The target is an acyltransferase from Vibrio campbellii: MRFSYRCYRFIQYIKTNYYYRFKGKGFNNVIFSPIYISEDNISIGSNVSIFNNARLEAINRYNELEFNGDIVIGDRVRIQQNLHLTCASNITIEDDVAIAANVTITDIKHGYKDICLPIERQDIDCHDVLIKSGAKVYNNAVILPGVTIGKNSVVGANSVVTRSIPDYSVVTGNPARIIIKFQDGRWVKC

The starting binder is an antibody Fv: VH: QVQLQQSGAELVKPGASVKLSCTPSGFTSPPVIFQWVKQRPEQGLEWIGRINTVSGIAKYDPKFQGKATITADTSSNTAYLQLSSLTSEDTAVYYCASPDFDTDSDRGFYYWGQGTTVTVSS VL: DIEMTQSPSSLGVSVGEKVTMSCKSSQNKNNKKINSDDLAWYQQKPGQSPKLLIYWVSNRASGVPDRFTGTGSGTDFTLTISSVKAEDLAVYYCQQKLGNYYTFGAGTKLELK

Predicted starting complex, target first:
């Protein structure tokens, strides 16, 4: 590993633990070159790694409505490159969750019912997202508003999760469907 | 067997403070968001606010800012509601509630505590 | 700011009768329609905690009998009980969310004649 890269990692470690003013933080975290972070709205545990180009955005106001989004990351969470996370209410990622590259997580959706306005100028709505402990989210998955990913559950690559996933389940597809679940002491294909 | 257990009834004097508790029982994975709701005698329900017990971050209806303080203890998964400078207007039943996070978080308040009666009497 | 208006405030019924109650939301700025379908209905029997009946305007919560039907959109919402049973005597509350804030209606009390 080149000396210049070791310096880069050290700088990211120092920025993560000493420069960013998180709402709450533990120890031994590293966030590599984020595109944008709403640090005032983020609570982060210990031993968290977030790789390059993450966007962790919390929205405090949209149009005339106040939101004050709340992003919560537990201990030992590992997130690969290019996370796109937008929050107006609450997104909680519990301990030991692993997120692969290019994942999208949002608790926000735009209203569309006013036929007199472009979608982007309509009010937003928001519904909490929870990723329970030990879950794994694979490359390019999309987690939509209101979704809970169950404990130790797996979201397959390129999946779009529109509805909540039970504990100990494997899902894939768009929309994501359960293909394997733990039932009666066994892993069962669905 | 899954339930939200609330602390017992309180009889308090005007100007005092009271702290109410809500503890989940029987959950495999306890809720992370707890809601507090006020109901004055023979009146409707009022949302006070909520807390995320992992972060300790609370959000309030502006009507209750300065009156209510919502806190949590993550080690016991207990949410608390503290009411300050009590008046007769604070005489009510106080409920804790939570969505069912094993389904979708936007399905309303599925779990409710039994309620705690607070009576402010001179 | 959302104001929820429920009507009627009280309703006398006989067992087996069809009952309809209304929940209207008012937005105090620019007469904007609410873009959220986060409308829920709760039942509260005397001496008991509220119980979730309907979420997302029209979806019945687990264990709620088919006689309870939620309908509506925009600012006008309705709860219908197709054939009232004695066990349905309660106060019914609607609830809506705007942004991160919840508002309850004042309730409709269902009483036996």
């Amino acid at each position: 590993m080149r000396f210049s890269y070791r310096c880069y990692r050290f700088i990211q470690y120092i920025k993560t633990n000493y420069y960013y003013r998180f709402k709450g933080k533990g120890f031994n975290n590293v966030i590599f070159s984020p595109i944008y972070i709403s640090e005032d709205n983020i609570s982060i545990g210990s031993n968290v790694s977030i790789f390059n180009n993450a966007r962790l955005e919390a929205i405090n106001r949209y149009n005339e409505l106040e939101f004050n989004g709340d992003i919560v990351i537990g201990d030992r969470v590992r997130i690969q490159q290019n996370l796109h996370l937008t929050c107006a209410s609450n997104i909680t990622i519990e301990d030991d969750v692993a997120i692969a590259a290019n994942v999208t997580i949002t608790d926000i959706k735009h209203g569309y019912k006013d036929i007199c306005l472009p979608i982007e100028r309509q009010d937003i709505d928001c519904h909490d997202v929870l990723i329970k402990s030990g879950a794994k989210v694979y490359n390019n998955a999309v987690i939509l508003p209101g979704v809970t990913i169950g404990k130790n559950s797996v979201v397959g690559a390129n999946s779009v999760v529109t509805r909540s996933i039970p504990d100990y389940s494997v899902v894939t597809g768009n929309p994501a469907r359960i293909i394997i679940k733990f039932q009666d002491g066994r892993w069962v294909k669905c | 067997q899954v339930q939200l257990q609330q602390s017992g009834a309180e009889l308090v004097k005007p100007g005092a403070s009271v702290k109410l508790s809500c503890t989940p029982s029987g959950f495999t994975s306890p809720p992370v968001i707890f809601q507090w709701v006020k109901q004055r005698p023979e009146q409707g329900l009022e949302w006070i606010g909520r807390i995320n017990t992992v972060s300790g971050i609370a959000k309030y209806d502006p009507k209750f800012q300065g009156k209510a303080t919502i806190t949590a203890d993550t080690s016991s998964n207990t949410a608390y509601l503290q009411l300050s400078s009590l008046t007769s207007e604070d005489t009510a039943v106080y409920y804790c509630a939570s969505p069912d996070f094993d389904t979708d978080s936007d399905r309303g308040f599925y779990y409710w505590g039994q309620g705690t009666t607070v009576t402010v009497s001179s | 700011d959302i104001e929820m208006t429920q009507s009627p405030s009280s309703l006398g019924v006989s067992v087996g009768e069809k009952v309809t109650m209304s929940c209207k939301s008012s937005q105090n700025k620019n007469n904007k329609k609410i873009n959220s379908d986060d409308l829920a209905w709760y039942q509260q029997k005397p001496g008991q905690s509220p119980k979730l009946l309907i979420y997302w305007v029209s979806n019945r919560a687990s264990g709620v009998p088919d006689r309870f039907t939620g309908t509506g959109s925009g600012t006008d919402f309705t709860l219908t009980i197709s054939s009232v049973k004695a066990e349905d005597l309660a106060v019914y509350y609607c609830q809506q969310k705007l942004g991160n804030y919840y508002t309850f209606g004042a309730g409709t009390k269902l009483e036996l004649k």

The site spans strands and loops, with hydrophobic Val72 and Leu130 among polar residues such as Ser89, Asp125, His127 and Asp128. Antibody residues are marked heavy or light and numbered sequentially along each chain; unmarked residues are the target's.

Every structure and outcome here comes from computational prediction, with nothing measured. Each candidate is compared with the template, the best design so far.

## Heavy 52, 55 and 105

What do heavy Asn52Phe, Ser55Asp and Ser105Leu do together? They are predicted to destabilize the complex severely. In the template, heavy Asn52 hydrogen-bonds to Asn90 and Thr92, and heavy Ser105 to the Asp128 backbone. Hydrophobic side chains cannot make such bonds, though the candidate has no reliable pose to confirm that explanation.

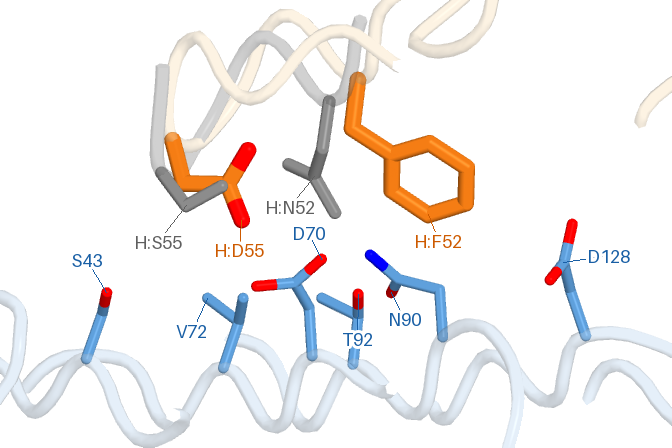
Heavy Asn52Phe and Ser55Asp, with old side chains gray, new ones orange, and target residues including Val72, Asn90 and Thr92 blue. The close-ups each come from a single predicted structure, whose polar contacts are dashed; the discussion ignores those that don't recur across predictions.

## Three larger side chains

How about heavy Ser55Leu with light Asp38Glu and Tyr101Trp? Predicted binding diminishes sharply. Heavy Ser55 normally rests against Val72 and light Asp38 bonds to His127. Extra bulk may crowd these spots, but the candidate's placement is uncertain.

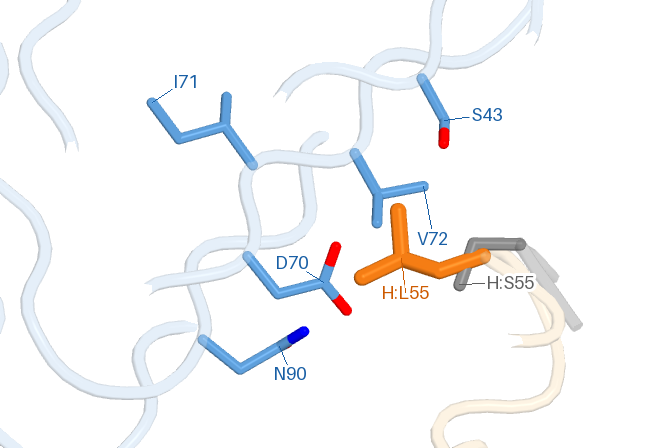
Heavy Ser55Leu, overlaid on the template's pose near Ser43 and Val72.

## A proline in CDR-L1

Do heavy Phe101Tyr and light Asp37Pro and Lys97Leu help? The set is predicted to be highly deleterious. No dependable pose emerges, but the light mutations remove side chains that paired with Lys113 and bonded to the Cys126 backbone.

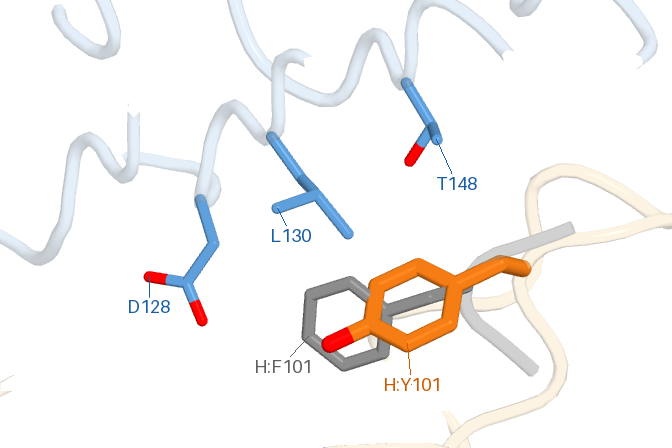
Heavy Phe101Tyr, overlaid on the template's pose near Leu130 and Thr148.

## Light 35, 38 and 100

What follows from light Asn35Gly, Asp38Asn and Asn100Ser? They are predicted to stabilize the complex, and this candidate becomes the template.

Light Asp38 sat near the equally negative Asp125. Asparagine stays against His127 and bonds to the Cys126 backbone, plausibly relieving repulsion. Light Ser100 bonds to the backbones of Asn68 and Ser89, replacing bonds to Phe67, Ala88 and the Ser89 side chain, while light Gly35 gives up contact with Gly111. No single mutation can take the credit.

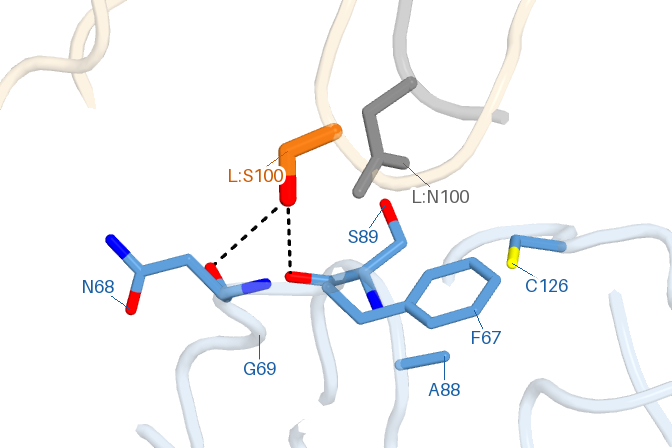
Light Asn100Ser beside Phe67, Asn68, Ala88 and Ser89.

## Around His127

Can the template take heavy Ser105Gln with light Asp37Leu, Trp56Tyr and Leu98Ile? The modelled complex is greatly destabilized, with no trustworthy pose. Heavy Ser105 fits among Asp128, Gly146 and Thr148, where glutamine may be too long. Light Leu37 also cannot form the salt bridge to Lys113.

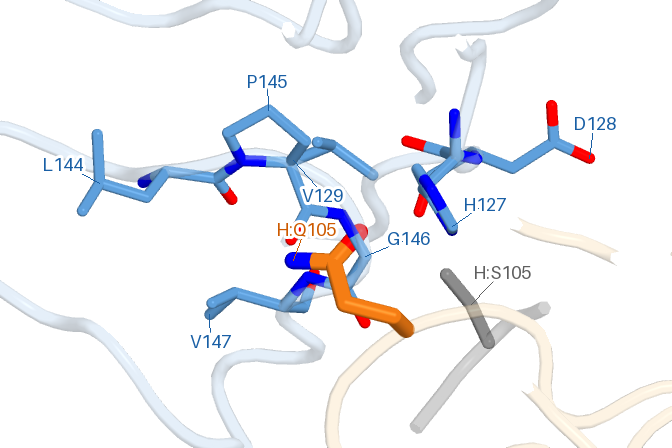
Heavy Ser105Gln, overlaid on the template's pose near His127, Asp128 and Gly146.

## A ring and two charges

What happens with heavy Ser55Phe and Ile57Asp plus light Asp37Lys? Binding is predicted to diminish steeply. Heavy Phe55 leaves Val72 for a patch around Lys25 and Ser43, heavy Asp57 only grazes Lys23 where isoleucine packed, and light Lys37 loses the Lys113 salt bridge. The ring's new contacts apparently do not compensate.

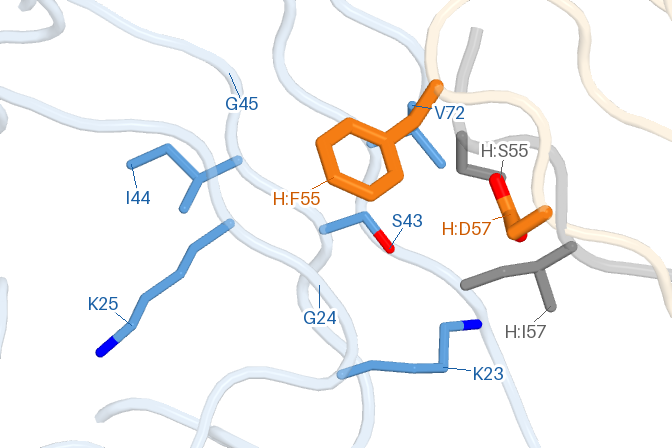
Heavy Ser55Phe and Ile57Asp near Lys23, Lys25, Ser43 and Val72.

## Trading amides and acids

Are heavy Asn52Asp and Asp104Asn with light Lys33Arg and Tyr102Ser useful? They are predicted to be strongly deleterious, and the antibody cannot be placed reliably. Both light positions had only marginal contacts, so suspicion falls on heavy Asn52, which bonded to Asn90 and Thr92, and heavy Asp104, which bonded to Ser164.

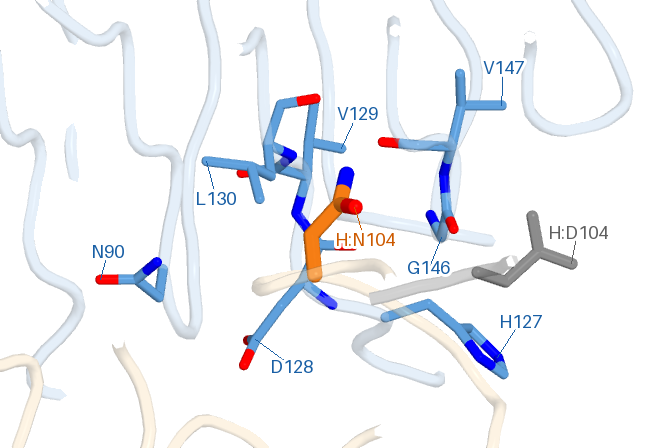
Heavy Asp104Asn, overlaid on the template's pose with His127, Asp128 and Leu130.

## Moving aromatics

What of heavy Val54Tyr and Phe101Gln with light Lys97Arg and Tyr101Leu? Together they are predicted to diminish binding. Heavy Tyr54 extends its packing to Gly74 and Glu94, heavy Gln101 still meets Leu130, and light Arg97 keeps lysine's links to Ser89 and Asp128. The cost may lie elsewhere, as heavy Asn52 leaves Val72 and heavy Asp106 loses its bond to the Asp128 backbone.

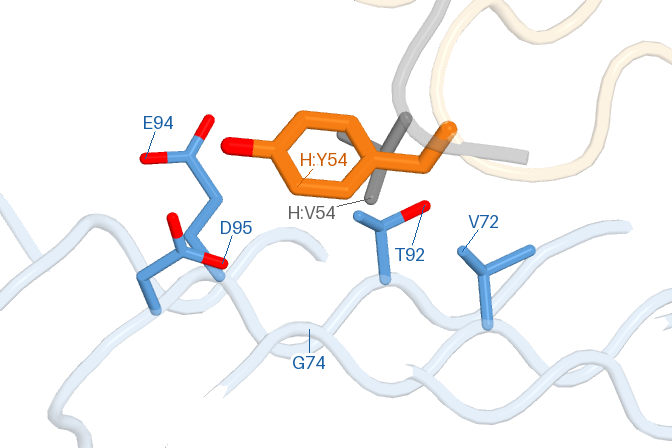
Heavy Val54Tyr with Val72, Gly74, Thr92 and Glu94.

## Two isoleucines and two aspartates

How do heavy Ile33Phe, Ile57Val and Asp102Ser fare with light Asp37Asn? They are predicted to boost binding, and all four enter the template.

Heavy Phe33 lies against Asn90, where isoleucine had no steady contact, and heavy Val57 stays on Lys23. Replacing the aspartates sacrifices salt bridges to Lys132 and Lys113 but removes negative charge near Asp167 and Asp125. Heavy Asp106 and light Asn38 also gain bonds to His127. New packing, reduced repulsion and these bonds could all contribute.

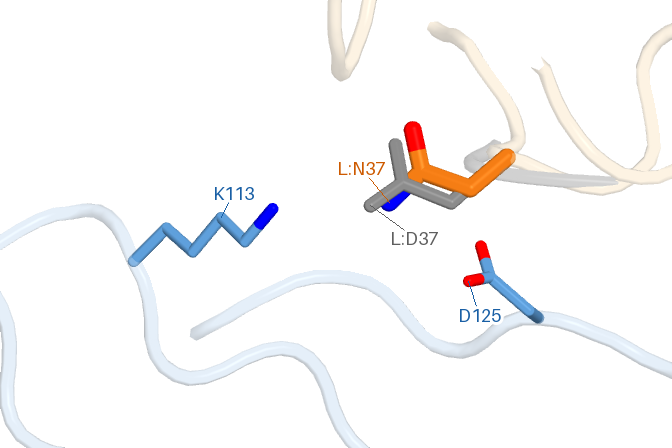
Light Asp37Asn with Lys113 and Asp125.

## Heavy 29, 55 and 101

Where do heavy Ser29Tyr, Ser55Asn and Phe101Pro lead? This candidate is predicted to destabilize the complex. Heavy Tyr29 trades a bond to Lys132 for one to Glu94, and heavy Asn55 adds one to Ser43. However, heavy Pro101 loses the Leu130 packing and its loop drops bonds to Thr148 and Ser164, which may outweigh the gains.

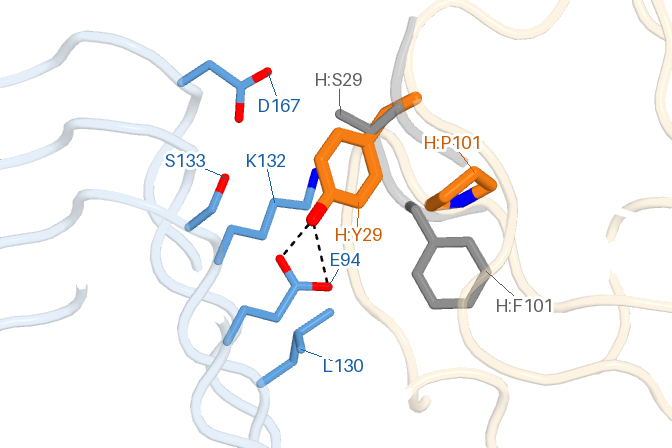
Heavy Ser29Tyr and Phe101Pro near Glu94, Leu130 and Lys132.

## Three glutamates

Does the site suit heavy Val54Glu with light Asn37Glu and Ser100Glu? The predicted effect is severely deleterious. Heavy Glu54 pairs with Lys132 and light Glu37 with Lys113, but the antibody shifts, losing packing at Val72, Asn90 and Leu130. The salt bridges seem a poor exchange for that fit.

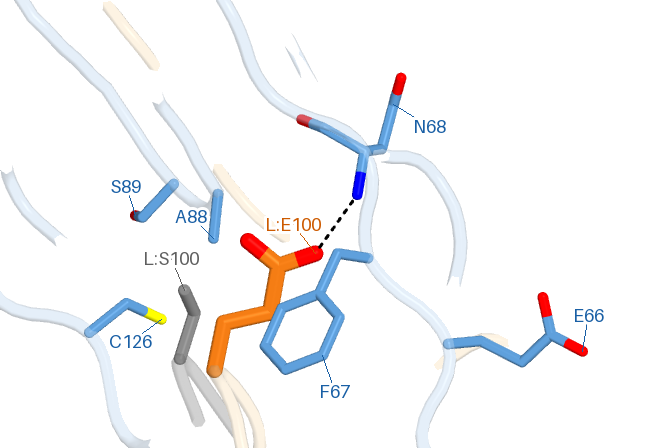
Light Ser100Glu near Asn68 and Ser89, with the template overlaid on the new pose.

## Across the light loops

What comes of light Ser36Tyr, Trp56Tyr, Gly99Glu and Tyr102His? Expected binding is greatly diminished. Light Tyr56 preserves the His127 contacts, but light Glu99 lies against Glu66 and Phe67 without glycine's backbone bond to Ser89. Heavy Arg50 also switches from Asp128 to Asp70, suggesting a wider disturbance.

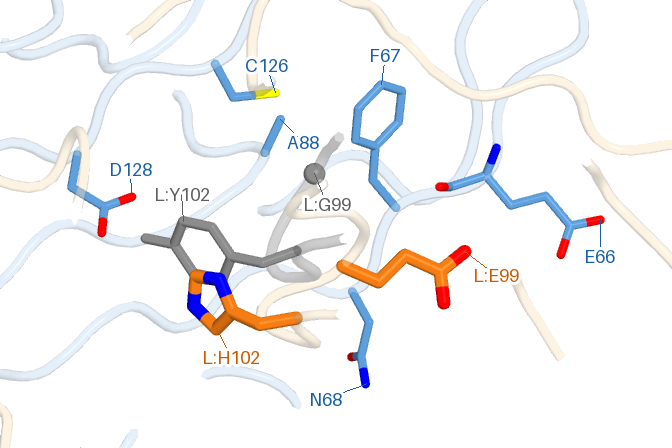
Light Gly99Glu and Tyr102His with Glu66, Phe67 and Asp128.

## A glycine in CDR-H3

How do heavy Ser29Tyr and Asp106Gly combine with light Lys97Arg and Tyr101Leu? They are predicted to destabilize the complex substantially. Heavy Asp106 engaged both His127 and the Asp128 backbone, whereas glycine offers only a backbone bond to His127. That loss is a plausible cause, since light Arg97 retains lysine's partners.

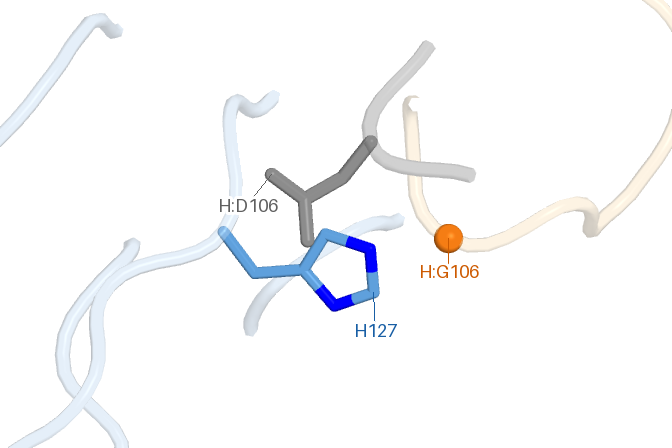
Heavy Asp106Gly beside His127, with the template overlaid on the new pose.

## Near Asp123 and Asp125

Do light Ile34Thr, Gly35Ala, Asn37Gln and Tyr102Arg make a difference? They are predicted to be deleterious. Light Thr34 still meets Leu65 and light Gln37 still meets Asp125. Apart from heavy Asp106 losing its His127 bond, the contacts explain little.

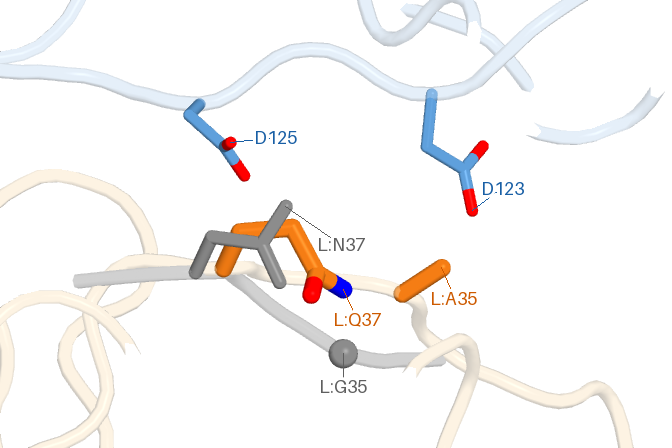
Light Asn37Gln and Gly35Ala beside Asp123 and Asp125.

## Two leucines and a proline

What about heavy Phe101Leu with light Asn37Leu and Lys97Pro? Binding is predicted to diminish drastically, with no credible pose. Proline cannot reproduce the links from light Lys97 to Ser89 and Asp128, and leucine may fit Leu130 less well than the heavy Phe101 ring.

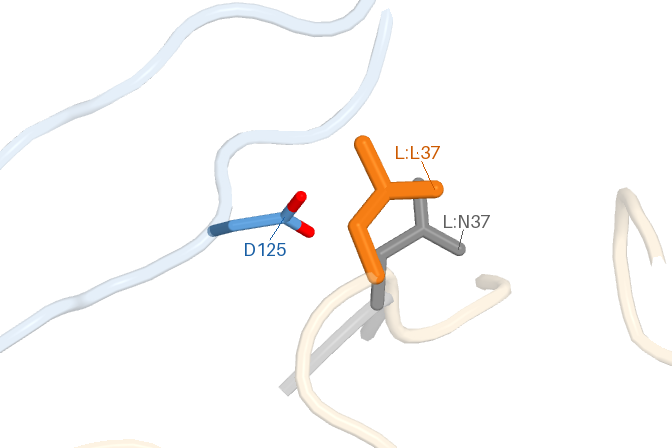
Light Asn37Leu, overlaid on the template's pose beside Asp125.

## Both CDR3 loops

What is the effect of heavy Asp106Ser and Arg107Leu with light Leu98Val and Gly99Asp? The combination is predicted to be very deleterious. Heavy Leu107 finds His127 and Gly146, but heavy Ser106 lets go of His127 and Asp128. Light Val98 leaves Leu65 and light Asp99 loses the Ser89 bond, so both loops probably suffer.

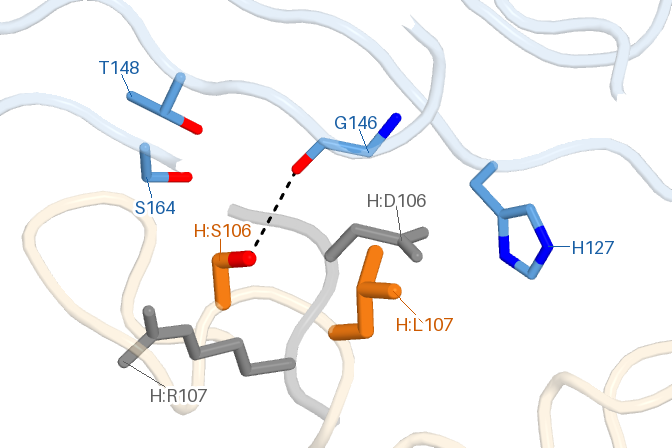
Heavy Asp106Ser and Arg107Leu near His127, Gly146 and Thr148, with the template overlaid on the new pose.

## What the target wants

The best design combines light Asn35Gly, Asp37Asn, Asp38Asn and Asn100Ser with heavy Ile33Phe, Ile57Val and Asp102Ser. Its interface is confidently modelled, and its predicted binding is far better than the starting antibody's.

Its sequence is: VH: QVQLQQSGAELVKPGASVKLSCTPSGFTSPPVFFQWVKQRPEQGLEWIGRINTVSGVAKYDPKFQGKATITADTSSNTAYLQLSSLTSEDTAVYYCASPDFSTDSDRGFYYWGQGTTVTVSS VL: DIEMTQSPSSLGVSVGEKVTMSCKSSQNKNNKKIGSNNLAWYQQKPGQSPKLLIYWVSNRASGVPDRFTGTGSGTDFTLTISSVKAEDLAVYYCQQKLGSYYTFGAGTKLELK

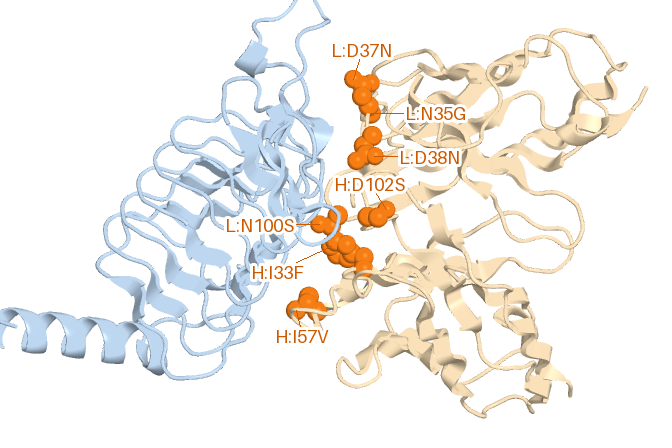
The whole final complex, with the target pale blue, the antibody pale orange and mutated side chains as orange spheres.

The predictions favor neutral amides at light 37 and 38, beside acidic Asp125, and positive partners for Asp128 at heavy Arg50 and light Lys97. His127 is held by hydrogen bonds and packing from heavy Asp106, light Asn38 and light Trp56. Small light Gly99 and Ser100 suit the surface around Ser89.

They also favor aromatic rings at heavy 33 and 101, against Asn90 and Leu130, and compact heavy Asn52, Val54 and Ser55 around Val72. Small, polar heavy Ser105 fits beside Thr148.

The predictions argue against enlarging heavy Ser55 or Ser105, replacing heavy Phe101 or Asp106, and putting acids at light 99 or 100. Because every mutation arrives with others, these preferences remain inferences. Across this site, close fit and hydrogen bonds without nearby like charges appear to count for more than extra salt bridges.